# Reviewing a minibinder against a gammaproteobacterial N-acetyltransferase

Target N-acetyltransferase: MDRTEYLKWLIAESPSTTQQLMAWLQRAKRYNREMKEHRDGVQIEDNGIIVGLRQRTNLYDGDCLTIHVVELPEEIQNKGWFKSFLKLCCESNPWNDVVIEDVKNPHLLAFCQKHNFKVLADFFPDTYIVNSEEIMALDIPPLKRYEYYL

Starting 65-residue binder: SMLRLYRIIKSYYEFGELDIVAEAYPIETLQAWIRQGDASDELTDDQKAELRSYLNQAIAIARAQ

The predicted pose of the binder on its target:
């Protein structure tokens, strides 16, 4: 699905978060990595859930699945949505690592520390490499539709 | 819904991807969306102004082609 087909699909069909992630990953795998612009990213939108994703971060050699924006509507916060999304990312990631940027939320920071995520580099203290093996080993429910978390 | 359309267009603006919006839809569609946004009871006045601005930028990109 090319970029204009993706946008038309997004507007016409209101796809789920999972559908949007999978569509982006399929497109990102197809692109030539030598000259990639901002088009290797996506902003997932689902009922007020906003997730910004990129195929890389500036200070990591090679491709990674980077989560750089997460905004959840109040009504679904602290209901397990992010943990299930993160597990889906770890399971679906075709590249080296999953990376979370700009970790300033105290609950997310505590989660990163509890599960032994590593800071990417000392001079980027807010950026974590996800411990994907630990996350995939946890008994975390599959990501569900928005309505499940209401 | 106009709120969902606003959120999608805003995200494309924030990622610098209004050229994709301009490519995907004819100018007439973008103009209709501006009118629908202006008439909407789902959007605040600020959101209407933002949507109009983003879509006018996409129209400008399309006309420069």
């Amino acid at each position: 699905m090319d970029r204009t087909e993706y946008l038309k699909w997004l507007i016409a069909e209101s796809p789920s978060t999972t559908q949007q992630l999978m569509a982006w990953l399929q497109r990102a795998k197809r692109y030539n990595r030598e000259m990639k612009e901002h088009r290797d990213g996506v902003q997932i939108e689902d009922n007020g859930i906003i997730v910004g994703l990129r195929q890389r971060t500036n200070l990591y050699d090679g491709d990674c699945l980077t989560i750089h924006v997460v905004e959840l509507p109040e009504e679904i916060q602290n209901k397990g949505w992010f943990k299930s999304f993160l597990k889906l990312c770890c399971e679906s990631n075709p590249w080296n690592d999953v990376v979370i940027e700009d970790v300033k939320n105290p609950h997310l920071l505590a989660f990163c520390q509890k599960h032994n995520f590593k800071v990417l580099a000392d001079f980027f203290p807010d950026t974590y490499i996800v411990n994907s093996e630990e996350i995939m080993a946890l008994d975390i429910p599959p990501l569900k539709r928005y309505e499940y978390y209401l | 819904s106009m709120l969902r359309l606003y959120r999608i267009i805003k995200s494309y603006y924030e990622f610098g991807e209004l050229d994709i919006v301009a490519e995907a839809y004819p100018i007439e569609t973008l103009q209709a969306w501006i009118r629908q946004g202006d008439a909407s009871d789902e959007l605040t006045d600020d959101q209407k102004a933002e949507l109009r601005s983003y879509l006018n930028q996409a129209i400008a990109i399309a006309r420069a082609q």

The site centers on the target's N-terminal helix, where L7, L10 and I11 offer a hydrophobic surface flanked by R3, T4 and K8. Target Q43 and E45 lie on a neighboring strand. The binder engages this site mainly through its first two helices and the loop residue Y25.

All structures and changes in binding described here come from computation, not experiment. Each round makes swaps in the template, the best binder so far, and is judged against it.

## Round 1: I20→E

I20→E leaves predicted affinity about the same, so the template stands. In binder helix 2, I20 rests against target R3 and T4. Glutamate forms a salt bridge to R3, but both it and binder A24 lose touch with T4. The charge pair may simply offset the lost packing.

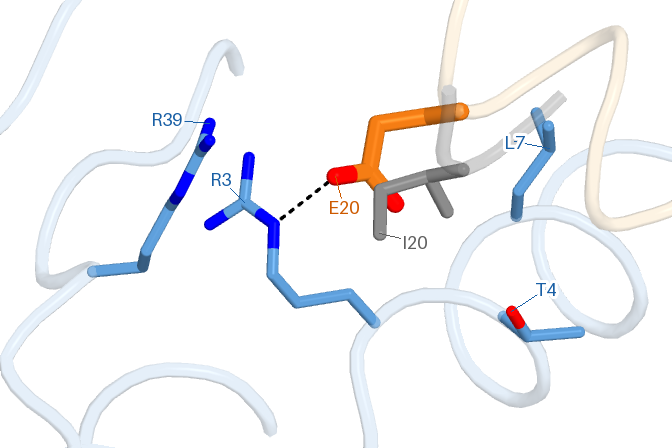
I20→E near target R3, T4 and L7, with the old side chain gray, the new one orange and target residues blue. The close-ups each come from a single predicted structure, whose polar contacts are dashed; only those that persist from model to model count as bonds in the text.

## Round 2: R4→S and A24→Q

R4→S with A24→Q brings a large predicted loss, and no reliable pose emerges. Binder R4, in helix 1, hydrogen-bonds to target S14 and the backbone of L10 and I11, a reach serine probably cannot match. Binder A24 sits against target T4 and K8, where glutamine may be too bulky. Either swap could be responsible.

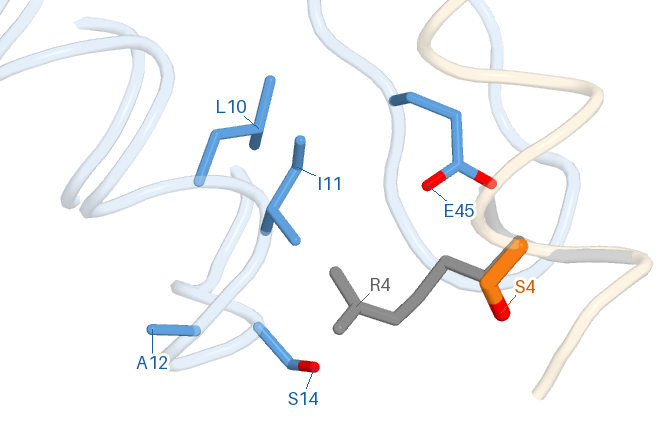
R4→S overlaid on the template's pose, near target L10, I11 and S14.

## Round 3: E23→T and Y25→R

With E23→T and Y25→R, the binder is far less likely to bind, by the model, and its placement becomes uncertain. Binder E23 leans on target T4, while Y25 covers L7, K8 and I11. Arginine would replace a ring with a positive charge beside target K8, though the shorter threonine may also contribute.

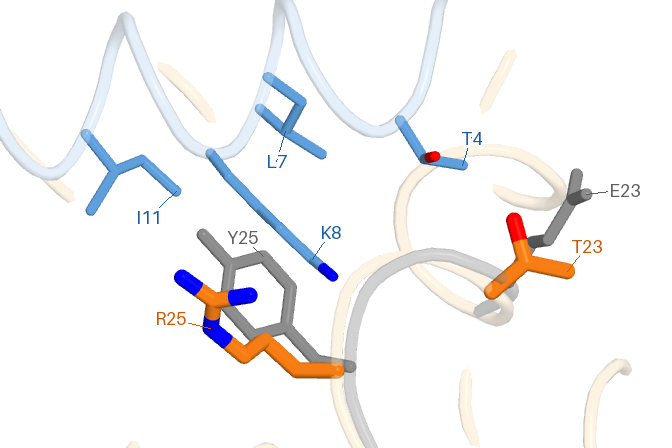
Y25→R and E23→T overlaid on the template's pose, near target T4, L7, K8 and I11.

## Round 4: I8→W and F15→A

The calculation strongly disfavors I8→W with F15→A and finds no convincing pose. Both are in binder helix 1, where I8 fits against target L10 and I11, and F15 against Q43 and H68. Tryptophan could crowd the first contact and alanine could weaken the second. This round cannot separate them.

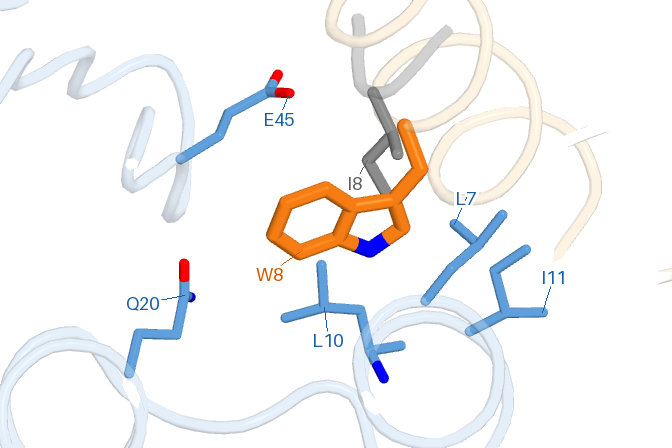
I8→W near target L7, L10, I11 and E45.

## Round 5: F15→M and E17→M

F15→M and E17→M make little predicted difference and are not kept. Binder M15 only grazes target V42, giving up the ring's contacts with Q43 and H68. M17 loses glutamate's salt bridge to target R3. Neither original interaction appears essential.

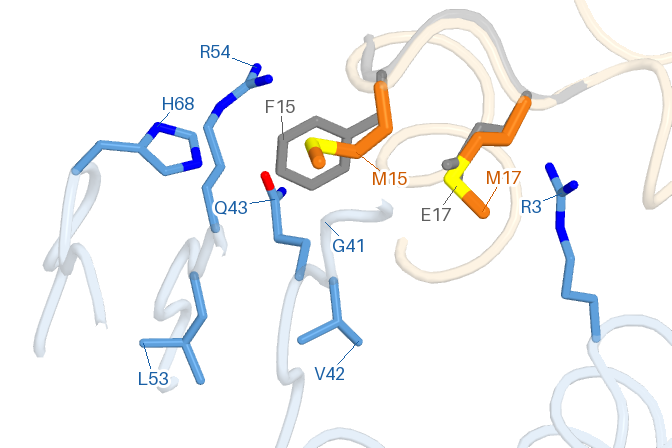
F15→M and E17→M near target R3, V42, Q43 and H68.

## Round 6: R4→L and I20→W

Predicted affinity decreases sharply with R4→L and I20→W. Binder W20 retains the contacts with target R3 and T4, but leucine cannot make arginine's hydrogen bonds and only brushes target S14 and N47. New hydrogen bonds from binder R7 to the target N47 backbone, and from binder S11 to target E45, do not compensate. Losing R4 is the likelier cause, as it is shared with round 2.

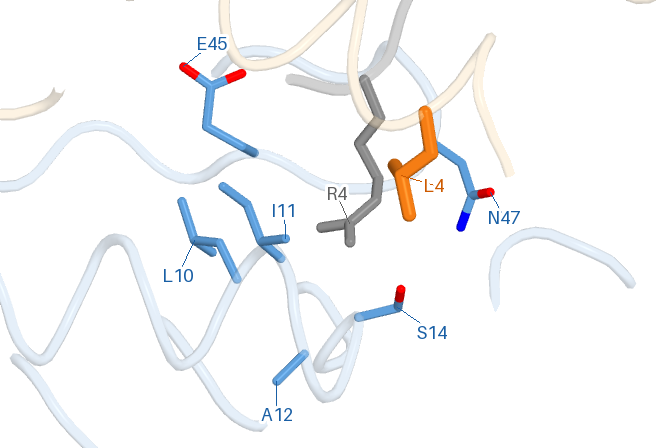
R4→L near target L10, I11, S14 and N47.

## Round 7: L5→E and E17→D

L5→E with E17→D gives a predicted gain and becomes the template. Binder D17 keeps the salt bridge to target R3 and adds a hydrogen bond to Q43. In helix 1, E5 makes less contact with target I11 than leucine did, while binder R7 now meets target G48. The shorter acid may be better placed, but its effect is not isolated.

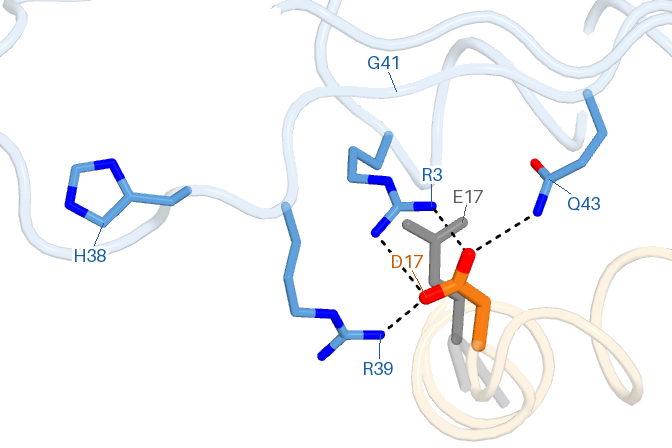
E17→D near target R3, R39 and Q43.

## Round 8: R7→E and A24→I

R7→E plus A24→I produces a large predicted loss, with the binder in a different pose. Binder position 7 leaves target G48 and skims N58, L59 and Y60, while position 24 moves from target T4 and K8 to D102. An acid near target E45, or a branched side chain where alanine fitted, could each upset the original arrangement.

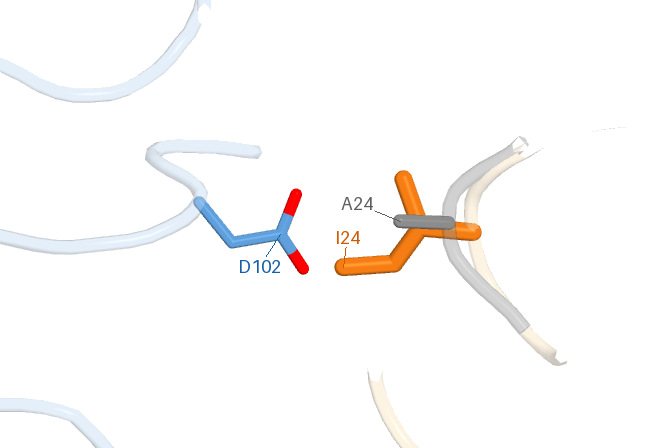
A24→I near target D102, with the old binder overlaid on the new pose.

## Round 9: E5→P and V21→N

By the model, E5→P and V21→N make binding much less likely, leaving no dependable pose. Binder E5 has little contact with target I11 to lose, but proline could distort helix 1. In helix 2, asparagine replaces valine's hydrophobic contact against target L7 with a polar amide.

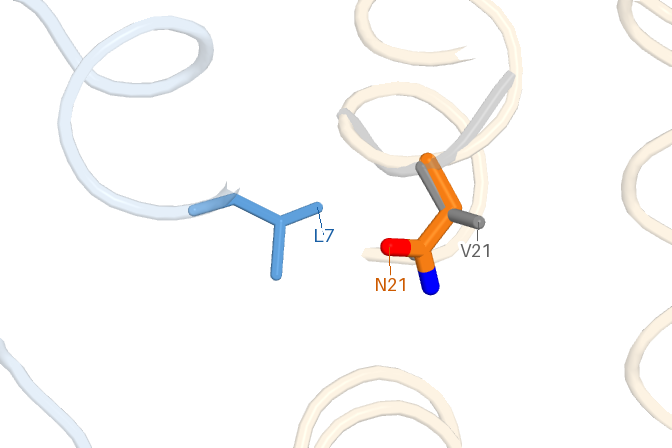
V21→N overlaid on the template's pose, near target L7.

## Round 10: I8→H

I8→H alone causes a steep predicted loss, and the pose is unresolved. Binder I8 nestles against target L10, I11 and E45. A flat, polar ring probably suits this largely hydrophobic spot poorly. Together with round 4, this suggests a need for a compact aliphatic side chain.

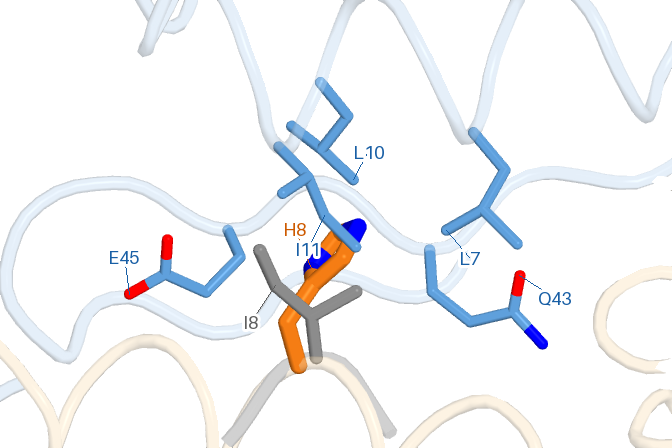
I8→H overlaid on the template's pose, near target L10, I11 and E45.

## Round 11: E5→L and Y25→F

The calculation is indifferent to E5→L with Y25→F, and the template is unchanged. Binder L5 regains firmer contact with target I11, and F25 covers L7, K8 and I11 as tyrosine did. Binder A24 loses its backbone hydrogen bond to target K8. The tyrosine hydroxyl seems dispensable when the ring remains.

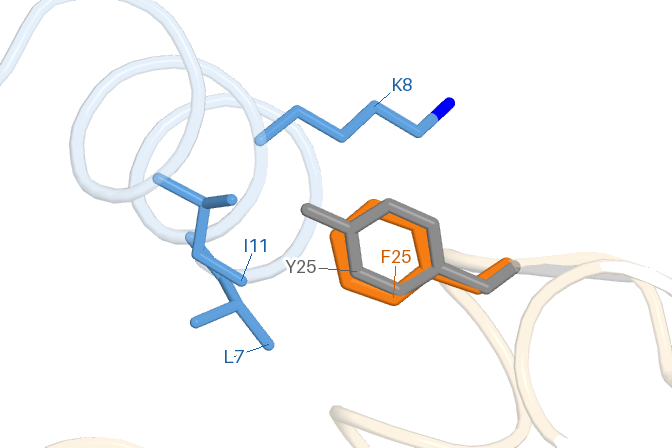
Y25→F near target L7, K8 and I11.

## Round 12: Y12→R and D17→P

Y12→R and D17→P are heavily disfavored by the calculation, which cannot place the binder with confidence. Arginine puts a charge where the Y12 ring, in binder helix 1, lies against target L7. Proline removes D17's links to target R3 and Q43 and constrains the backbone. Their shares of the loss are unknown.

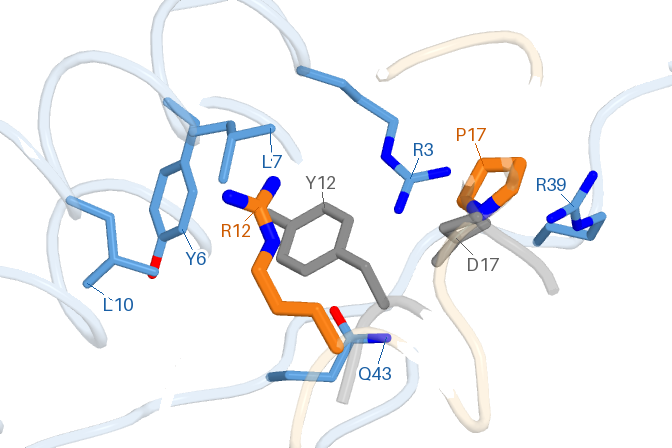
Y12→R and D17→P overlaid on the template's pose, near target R3, L7 and Q43.

## Round 13: A24→Q and W33→I

Predicted affinity decreases greatly with A24→Q and W33→I, and no clear pose survives. Isoleucine may not reach target I11 from binder helix 3 as tryptophan does. Glutamine again adds bulk against target T4 and K8. Every enlargement of binder A24 accompanies a large predicted loss, though always alongside another swap.

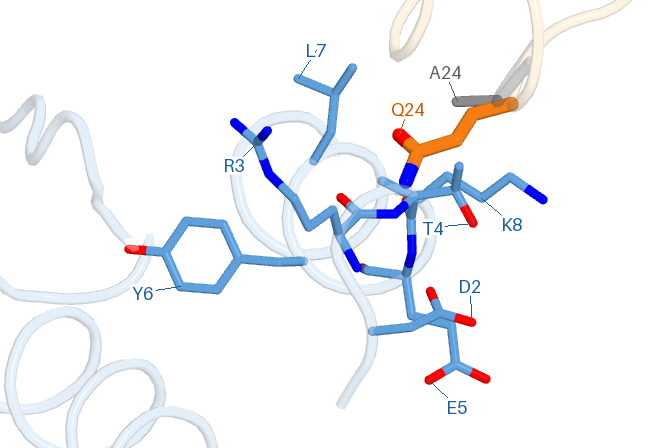
A24→Q overlaid on the template's pose, near target T4, L7 and K8.

## Round 14: K10→R

With K10→R, predicted affinity increases, and the swap joins the template. Binder K10, in helix 1, has no consistent partner, whereas arginine just reaches target E71. Binder S11 meanwhile loses contact with target Q43. The broader guanidinium group may engage the acid better, although so light a contact explains the result only partly.

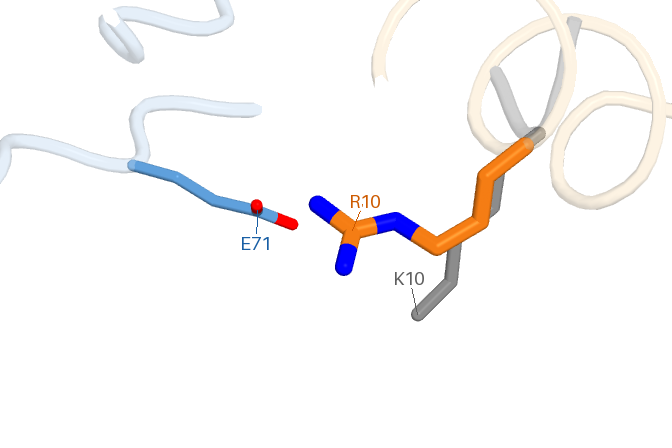
K10→R near target E71.

## Round 15: S11→A and F15→Y

S11→A with F15→Y yields a predicted loss. Binder position 11 shifts from target I50 to Q43. Y15 leaves target Q43 and V69 for G41, V42 and H68, hydrogen-bonding to H68 and the V42 backbone. Binder R7 gains contact with target E45, and binder E14 moves away from like-charged target E71, but binder Y12 and D17 both lose target Q43. Disturbing the contacts around Q43 may outweigh the new bonds.

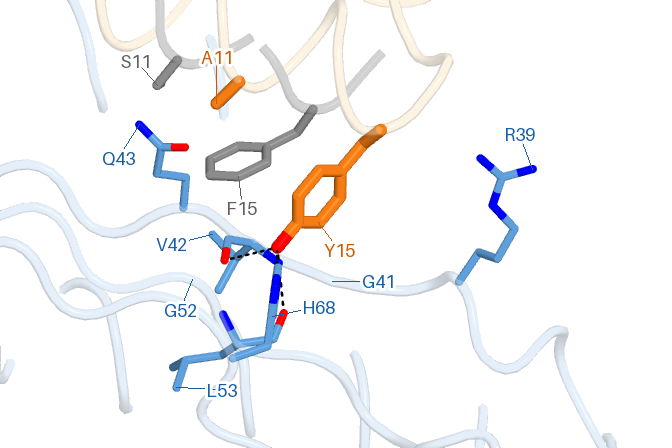
F15→Y and S11→A near target V42, Q43 and H68.

## Round 16: E5→L and F15→A

E5→L with F15→A is favored by the calculation and becomes the template. Binder A15 keeps target Q43 but gives up V69, and L5 only lightly meets target I11. Binder D17 loses its hydrogen bond to target Q43, and binder W33 loses target I11, so the contacts do not explain the gain. The result does make I8→W the likelier problem in round 4.

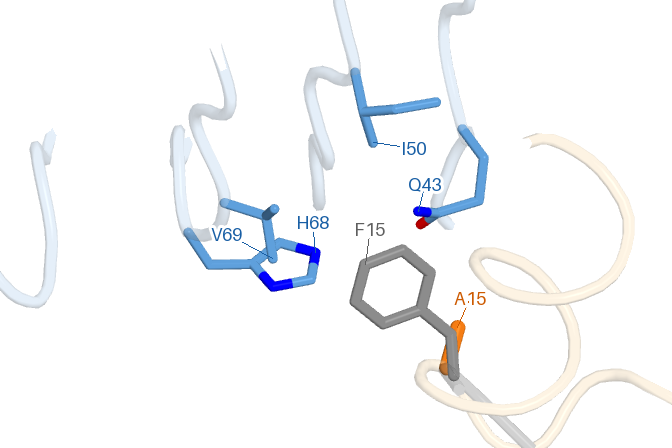
F15→A near target Q43, I50, H68 and V69.

## Round 17: Y25→D

Y25→D on its own makes the binder far less likely to bind, by the model, with no trustworthy pose. Aspartate might pair with target K8, but it cannot cover L7 and I11 as a ring does. With phenylalanine tolerated and the arginine variant disfavored, binder position 25 appears to need a broad hydrophobic face.

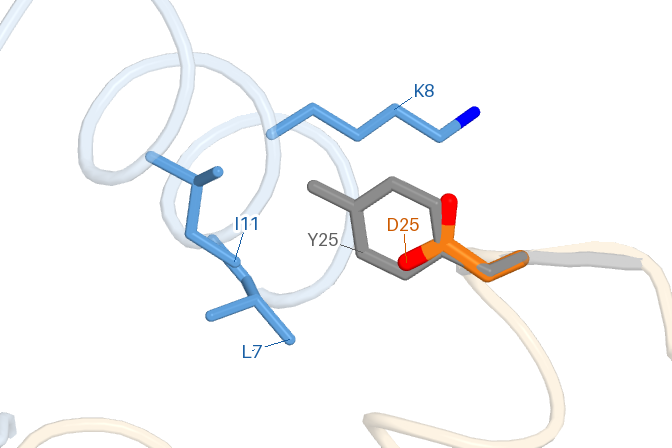
Y25→D overlaid on the template's pose, near target L7, K8 and I11.

## The resulting design: K10→R, F15→A and E17→D

The best binder comes from round 16: SMLRLYRIIRSYYEAGDLDIVAEAYPIETLQAWIRQGDASDELTDDQKAELRSYLNQAIAIARAQ

Position 5 is back to leucine, leaving three differences from the start. The design shows a large predicted gain over the starting binder and a confidently modelled interface, in which binder R10 forms a salt bridge to target E71.

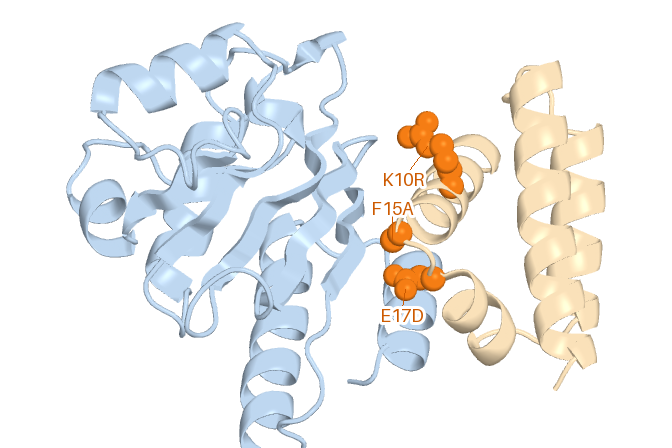
The final complex, with the target pale blue, the binder pale orange and side chains that differ from the start as orange spheres.

## What the target wants

The predictions favor hydrophobic cover over target L7, L10 and I11. The clearest requirements, each supported by a single swap, are at binder position 8, which suits isoleucine, and position 25, which suits an aromatic ring. Paired swaps also argue for keeping binder Y12 and V21 against target L7, and a small A24 against target T4 and K8.

Around this core, the favored design uses binder R4 for hydrogen bonds at the end of the target helix and a salt bridge to target E45. Binder R10 pairs with target E71, and binder D17 with target R3. Binder positions 5, 15 and 20 allow some variation, and alanine suffices at 15.

The calculations argue against polar or charged replacements in the core, extra bulk at binder positions 8 and 24, and removing R4. Helix prolines and an acid at binder position 7 are also suspect, though neither is tested alone.